# A nanobody against a phage tail protein from Actinobacillus

The target was a phage tail protein from Actinobacillus, possibly a single domain of it. Its binding site centred on a proline-rich loop near the N-terminus, flanked by charged side chains and a second, largely nonpolar loop.

Target sequence: MALKTLPWCPQPGYTVEEEPRRKVLNYGNGYQQRIEDGINTLLRKYSVTYKIKNNESAQFRSFMKEHGGVRAFYFKDVALGGELVKVVCTKFPRQAGKTYTIFTCEFEEVV

Starting nanobody: QVQLQESGGGLVQAGGSLRLSCVASGRSISDDMSVWFRQAPGKERKFVAAIMLGIITEAESVKGRFTISRDNAKNTVHLQMNSLKPEDTAVYYCHSQGRRSYDYYWGKGTQVTVSS

A model of the two together, with the target as the first chain:
Amino acid sequence: MALKTLPWCPQPGYTVEEEPRRKVLNYGNGYQQRIEDGINTLLRKYSVTYKIKNNESAQFRSFMKEHGGVRAFYFKDVALGGELVKVVCTKFPRQAGKTYTIFTCEFEEVV
Amino acid sequence: QVQLQESGGGLVQAGGSLRLSCVASGRSISDDMSVWFRQAPGKERKFVAAIMLGIITEAESVKGRFTISRDNAKNTVHLQMNSLKPEDTAVYYCHSQGRRSYDYYWGKGTQVTVSS
């Protein structure tokens, strides 16, 4: 099944962190070896806020539940001119307001 | 057809001010993310400032000097540019993206030139 694109736009000003991707080998004597993971050595983490009208908040939550933290979807990174980035959402806590529900999402880029 | 039209660019001395405007037609931008980008010759287009649902973000290089605002009654986004420096010289582009992310639009740009 083709990956879906998150159809809501995030609030401007979201945080992007880049972390080196690496493979850790754990030998049973407590020794560890770290190996650089392939060609794509920097993966992005996003902390994004979505201000969702209350009449759409159930749809937003259903999108995130459908993906279950393991199924990837495309996130449109407006700060990079609209680049589609493949991510998983690891957290999507919400705070209900009078007109809007604020979802504070954590996305991690995947390959 | 949806169109974005920038205006207000020009030549200004360092330390001066300009006010850019971007008028949208064909759709309401009141719920959009409205963004200003700029592109210097030979360089990549860079983020300047954005406004969406009352939240404003500015690039660090323009913080305290540039102010983005929106007049929903006139379907217009503004960029007030103060304390201009030669490094602000660029073509400034208006960008609007619908609250749902499938539609986005670009203006043709307006030249800003800051002389010493």

Numbering is sequential along each chain and follows no antibody scheme. The structures were predicted, and every binding outcome was computed from them rather than measured.

In the starting model, CDR3 ran along target Thr5 to Cys9 and reached Lys53, Glu56 and Lys76. CDR2 covered target Gln11 to Gly13 and touched Lys51. From CDR1, Met33 rested on target Cys9, Pro12 and Val78, and Asp31 formed a salt bridge with Lys53.

## CDR2 and CDR3 along the N-terminal loop

With T57Y+R100E, the nanobody's engagement with the target was predicted to be severely impaired. Binder Thr57 had hydrogen-bonded to the backbone of target Pro12 and Gly13, while Arg100 lay against target Pro7 and Trp8 and paired with Glu56. The variant could not be placed reliably. A carboxylate facing Glu56 should be repelled, though the bulky tyrosine may also have been responsible.

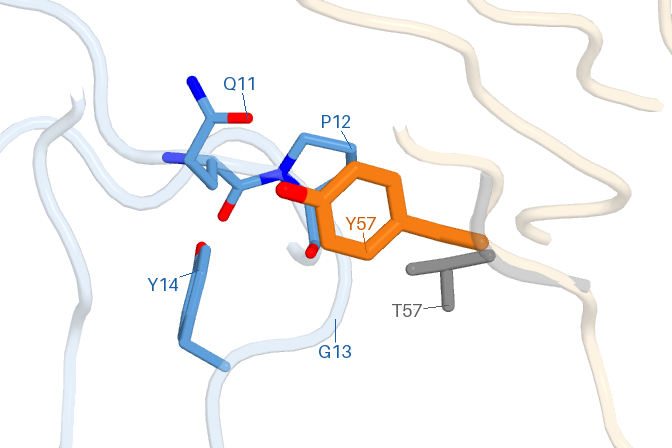
T57Y laid onto the earlier pose near target Gln11 to Tyr14, with the old side chain gray, the new one orange and target residues blue. In every panel, a dashed line is a polar contact in that particular model; only those that persist from model to model count as bonds in the text.

As a variant of the starting design, A50V+R100K was a far weaker predicted binder, again without a dependable pose. Binder Ala50 had sat against target Pro12, where valine might not fit. Lysine kept the charge at position 100 but lacked arginine's reach and flat guanidinium group. Either change could have caused the loss.

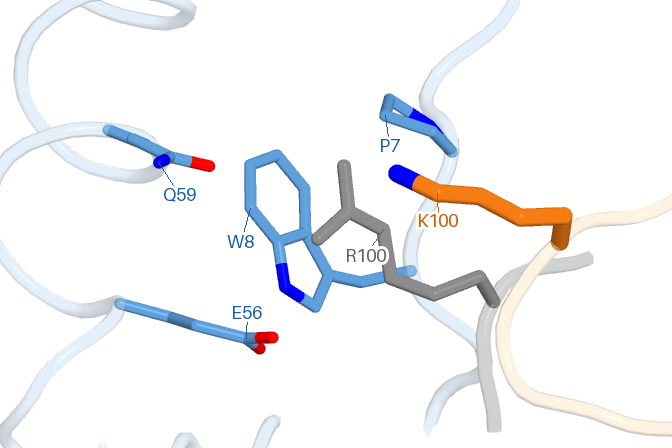
R100K laid onto the earlier pose, with target Pro7, Trp8, Glu56 and Gln59.

Set against the starting design, L53P+Y104L was far inferior in modelled binding. Binder Leu53 had touched target Lys51 and hydrogen-bonded to it through its own backbone, and Tyr104 had leaned on target Lys76. No trustworthy pose emerged, but proline may have distorted CDR2, and leucine offered less surface than the aromatic ring.

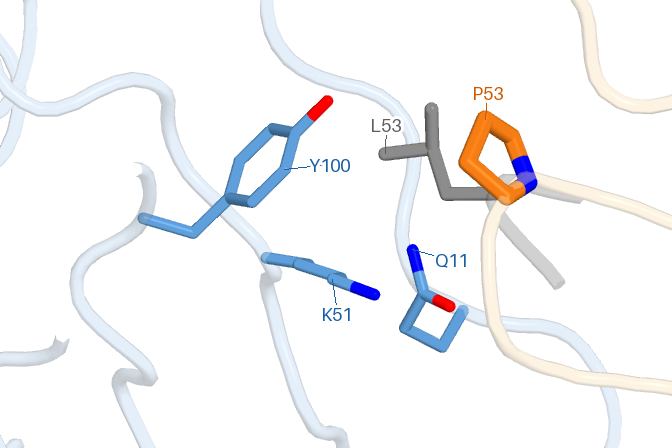
L53P superposed on the earlier pose, with target Gln11, Lys51 and Tyr100.

Variant Q97K+S101K was predicted to lower affinity sharply. Binder Gln97 had contacted target Cys9 and Lys76, and Ser101 had hydrogen-bonded to the main chain of target Leu6 and Pro7. Added positive charge near Lys76 was a plausible liability, although the new pose was too uncertain to tell.

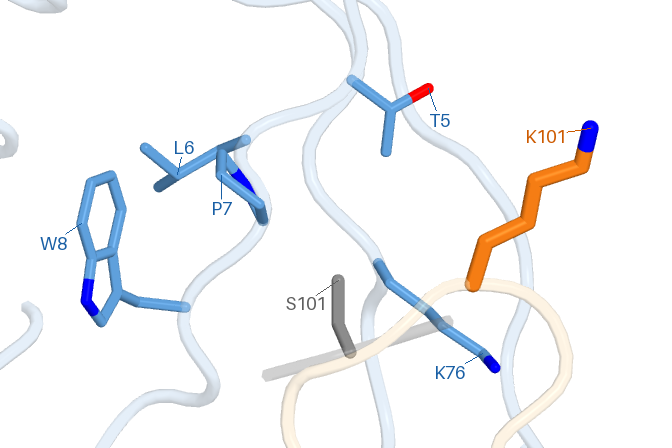
S101K laid onto the earlier pose, with target Thr5 to Trp8 and Lys76.

With R99Y, engagement was expected to be enhanced. Binder Arg99 had formed a salt bridge with target Glu56, but at the price of lying near the like-charged Lys53. Tyrosine kept the main-chain bond to target Cys9, fitted against Trp8, Lys53 and Glu56, and hydrogen-bonded to Glu56 and the Lys53 backbone. It probably relieved the repulsion while still satisfying the polar groups. Nearby, binder Arg100 gained a hydrogen bond to target Gln59 and the Tyr102 backbone bonded to target Lys76, while Ser101 lost its bond to target Leu6. This became the best design so far.

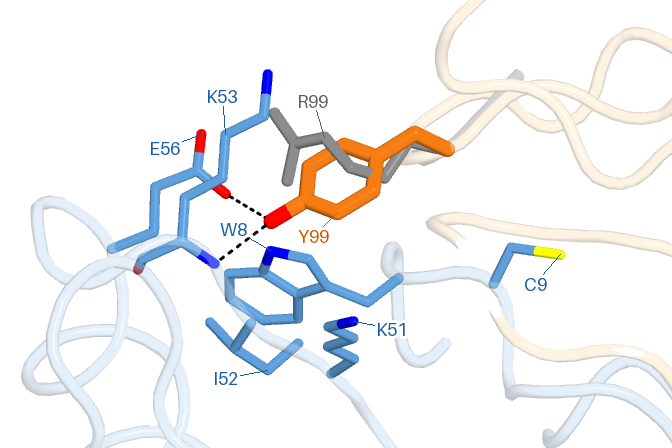
R99Y among target Trp8, Cys9, Lys53 and Glu56.

Built on that design, I55V+S101G was a stronger predicted binder, and both substitutions were kept. Binder Ile55 had rested on target Gln11, which valine only grazed. Binder Ser101 by then hardly reached target Pro7, whereas glycine restored the main-chain hydrogen bond to it. Glycine's flexibility may have let CDR3 settle closer, but the two effects were not separated.

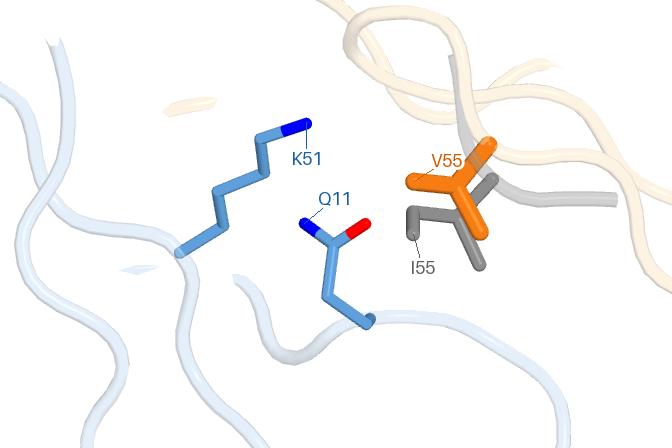
I55V beside target Gln11 and Lys51.

## Position 52 and target Gln11

Compared with the best design so far, M52R was about equal in predicted binding and was not retained. Binder Met52 had lain against target Cys9 and Gln11. Arginine left Cys9, hydrogen-bonded to Gln11 and touched Pro12, which binder Val55 now also reached. The new bonds may only have repaid the cost of partly burying a charge.

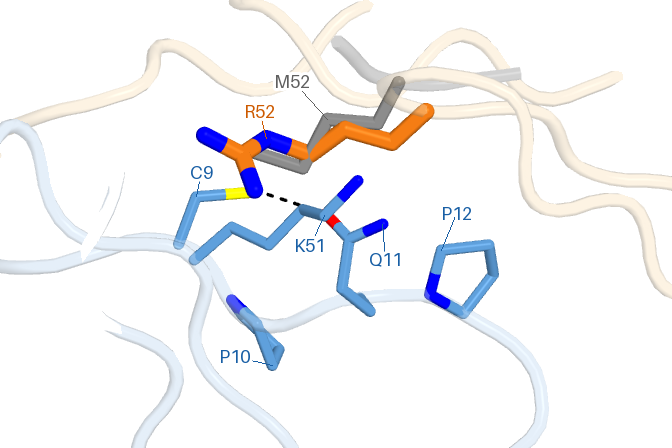
M52R with target Cys9 to Pro12 and Lys51.

Variant M52I was computed to be affinity-lowering. Isoleucine kept methionine's contacts with target Cys9 and Gln11 and added Pro12, but binder Tyr99 lost its hydrogen bond to target Glu56. The branched side chain may have shifted how the loops sat, as the local contacts did not explain the decline.

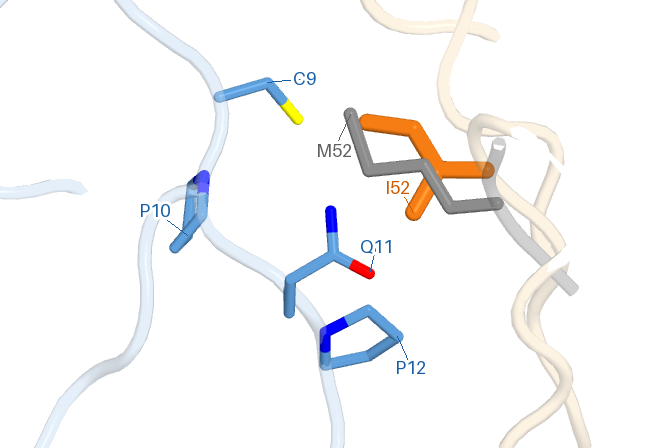
M52I against target Cys9, Pro10, Gln11 and Pro12.

With M52E+R100Y, predicted engagement was greatly impaired, and no convincing pose was found. Tyrosine could not replace the salt bridge from binder Arg100 to target Glu56, and glutamate put a charge where Met52 had covered target Cys9. Either might have been costly, and both original residues stayed.

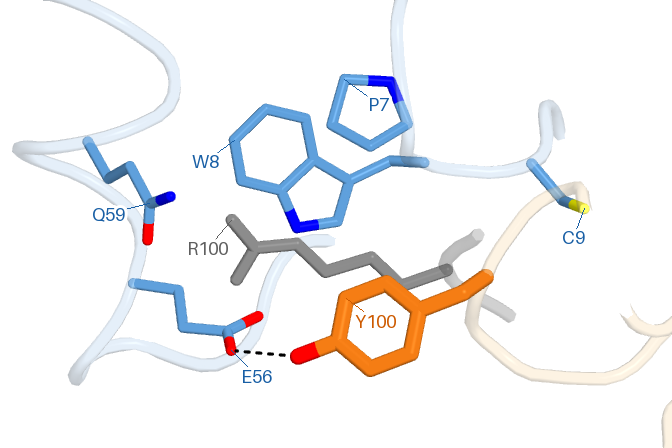
R100Y near target Pro7, Trp8, Glu56 and Gln59.

## CDR3 and the flanks of the site

Y102L made a stronger predicted binder than the best design so far and was carried forward. Binder Tyr102 had touched target Thr5 and Pro7 and hydrogen-bonded to the Thr5 backbone. Leucine stayed on Thr5, with its own backbone bonded to target Lys76. In CDR2, Met52 and Val55 gained contact with target Pro12, and Thr57 bonded to the backbone of target Gly13, suggesting that the smaller residue let the whole nanobody seat better.

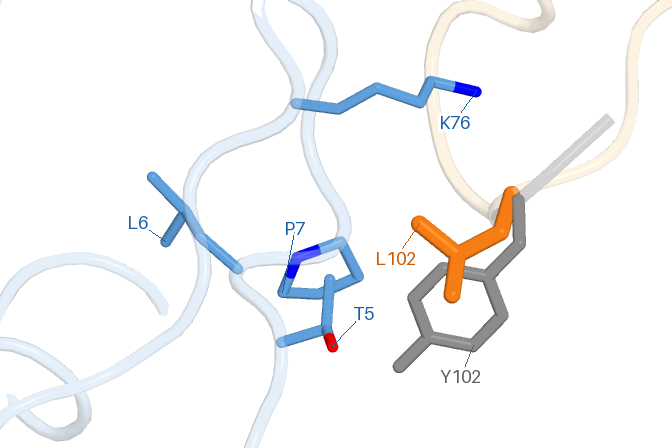
Y102L with target Thr5, Leu6, Pro7 and Lys76.

Against this new design, the modelled binding of D31P+Y99K was far inferior, with no reliable pose. Proline removed the salt bridge from binder Asp31 to target Lys53, and lysine replaced the ring that had lain on target Trp8, Lys53 and Glu56. Lys53 would thus have lost a counter-charge and gained a like-charged neighbour, a likely reason for the drop.

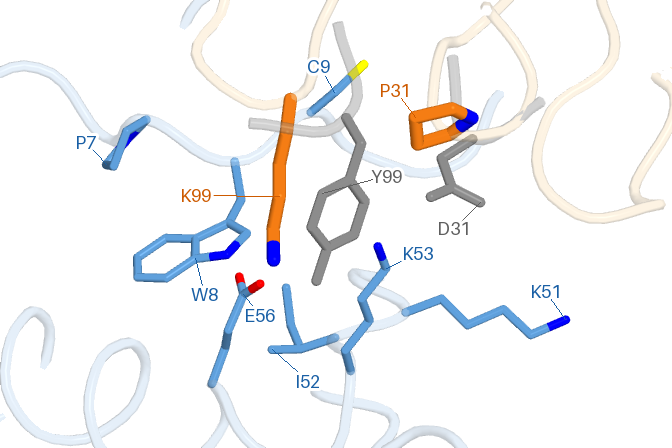
D31P+Y99K laid onto the earlier pose, with target Trp8, Cys9, Lys53 and Glu56.

Variant Q97M+G98P was predicted to enhance affinity and became the best design so far. Binder Gln97 had by then touched only target Val78, whereas methionine spanned Cys9, Val78 and Gly82, a patch suited to a flexible nonpolar chain. Pro98, like the glycine before it, made only glancing contact but may have stiffened CDR3. Binder Phe37 and His95 closed onto target Gly81, His95 with a hydrogen bond, while Leu102 lost its bond to target Lys76. Neither substitution was tested alone.

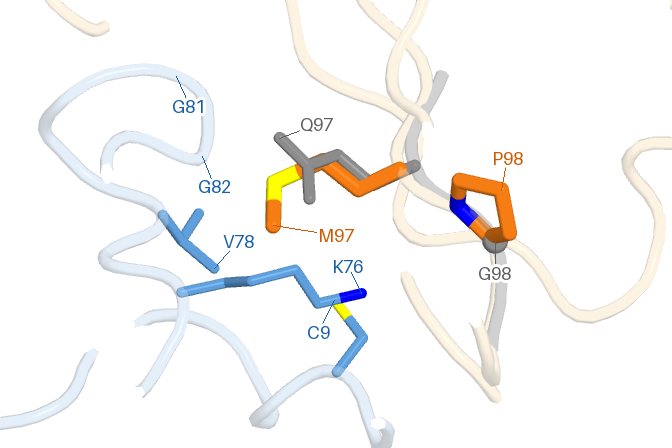
Q97M+G98P with target Cys9, Lys76, Val78, Gly81 and Gly82.

With Y99F, engagement was expected to be badly impaired. Phenylalanine still lay against target Trp8 and Lys53, added Ile52 and kept the main-chain bond to Cys9. Without the hydroxyl, however, the hydrogen bonds to target Glu56 and the Lys53 backbone disappeared, and binder His95 also lost its bond to target Gly81. The hydroxyl appeared to be an important anchor.

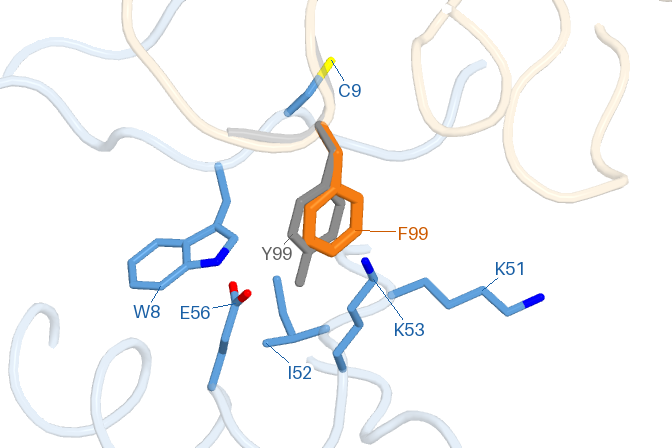
Y99F among target Trp8, Cys9, Ile52, Lys53 and Glu56.

As a variant of the best design so far, G101Q was a weaker predicted binder. Glutamine preserved glycine's main-chain bond to target Pro7 but not the one to Lys76. Binder Tyr104 gained contact with that lysine, while His95 no longer sat snugly against target Gly81. A side chain here probably altered the path of the loop.

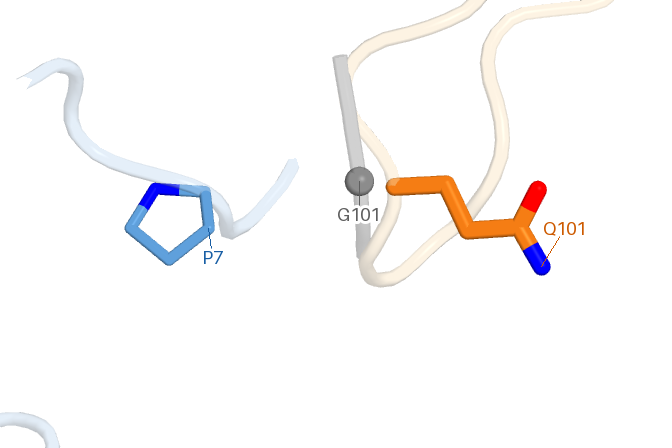
G101Q beside target Pro7.

Set against the same design, Y99P+R100P was far inferior in computed binding and could not be positioned with confidence. Binder Tyr99 had been bonded to target Cys9, Lys53 and Glu56, and Arg100 to target Glu56 and Gln59. Prolines offered neither polar side chains nor backbone NH groups, and presumably dismantled that network.

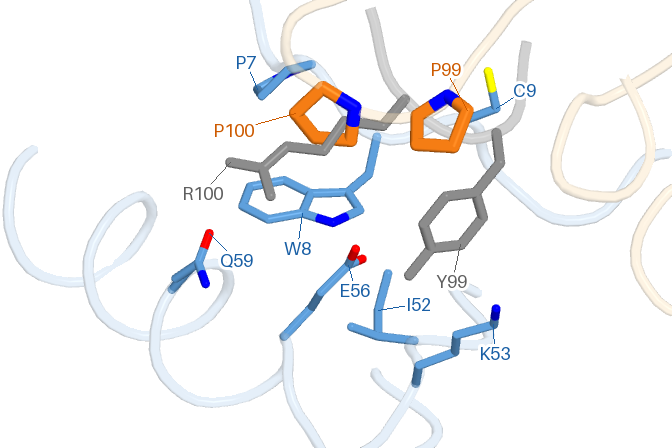
Y99P+R100P with target Pro7 to Cys9, Lys53, Glu56 and Gln59.

## Around target Pro12 and Pro7

Variant T57S was modelled as affinity-enhancing and was kept. Binder Thr57 had rested on target Pro12 and Gly13, and serine, a methyl group smaller, touched only Pro12. The contacts did not account for the gain.

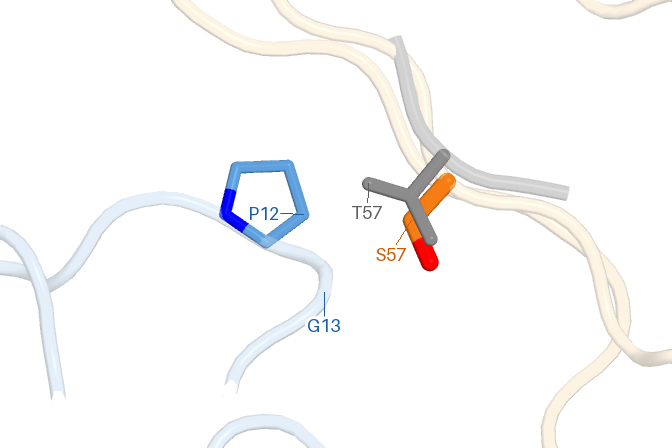
T57S beside target Pro12 and Gly13.

When that design took on G101I, its predicted engagement was strongly impaired. Glycine's backbone bonds to target Pro7 and Lys76 were gone, and isoleucine merely brushed Pro7. Binder Tyr104 picked up target Lys76, but Phe37 came away from target Ala79 and His95 from target Gly81. A β-branched residue seemed even harder to accommodate than glutamine.

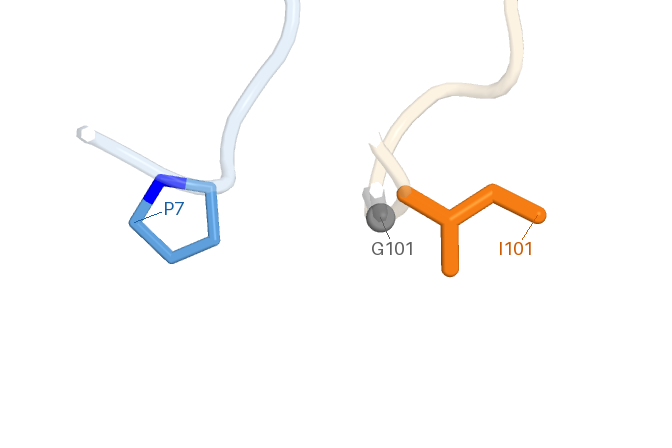
G101I beside target Pro7.

M33V+V55I was a weaker predicted binder than the best design so far. Binder Met33 had stretched across target Cys9, Gln11, Pro12 and Val78, whereas valine reached only Cys9 and Val78. Restoring binder Ile55 traded target Pro12 for Gln11, and Met52 lost target Cys9. Thinner coverage of Pro12 was a reasonable explanation, with either substitution possibly contributing.

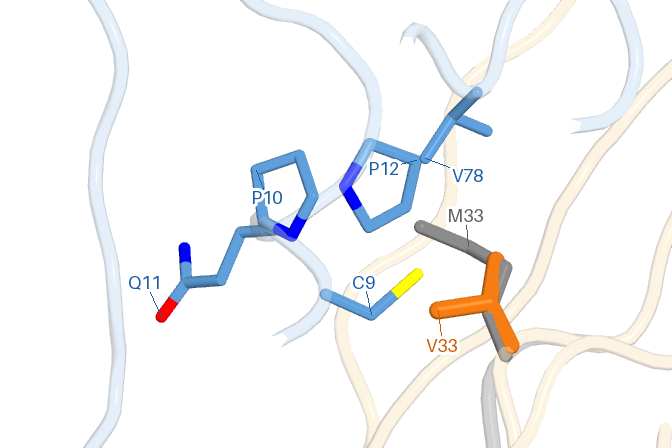
M33V with target Cys9 to Pro12 and Val78.

## The interface as a whole

The best design overall carried I55V+T57S+Q97M+G98P+R99Y+S101G+Y102L. It was predicted to bind far better than the starting nanobody, and its interface was modelled with confidence.

Final sequence: QVQLQESGGGLVQAGGSLRLSCVASGRSISDDMSVWFRQAPGKERKFVAAIMLGVISEAESVKGRFTISRDNAKNTVHLQMNSLKPEDTAVYYCHSMPYRGLDYYWGKGTQVTVSS

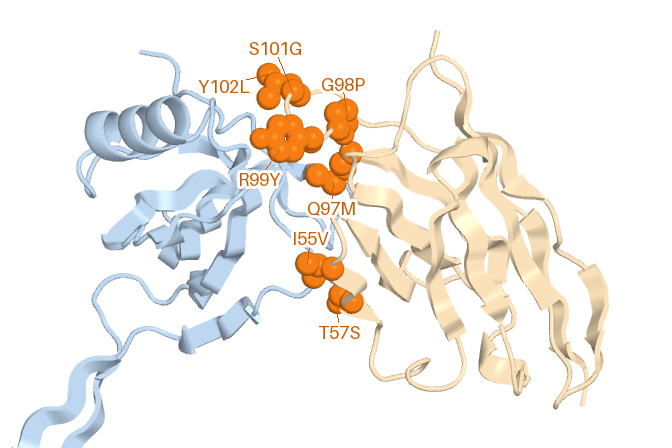
The final complex, with the target pale blue, the binder pale orange and the side chains that differ from the start as orange spheres.

Above all, the predictions favoured a CDR3 that paired its backbone with target Pro7 and Cys9. Binder position 99 needed tyrosine, its ring on target Trp8 and its hydroxyl available to Glu56 and the Lys53 backbone. Glycine suited position 101 and leucine position 102. Binder Arg100 paired with target Glu56, and every variant replacing it fared far worse, although each carried a second substitution. Met97 and Pro98 were favoured as a pair, with methionine on the nonpolar patch around target Val78.

Around target Pro12, the models favoured flexible methionines at binder positions 33 and 52, with arginine tolerated at 52, and small residues at 50, 55 and 57. Of these, only 52 and 57 were varied alone. Binder Asp31 and Leu53 held target Lys53 and Lys51, respectively. The predictions argued against losing the Tyr99 hydroxyl, adding bulk at 101 or putting isoleucine at 52. Less directly, they disfavoured like charges near target Lys53, Glu56 or Lys76, and prolines at binder positions that supplied hydrogen bonds or salt bridges.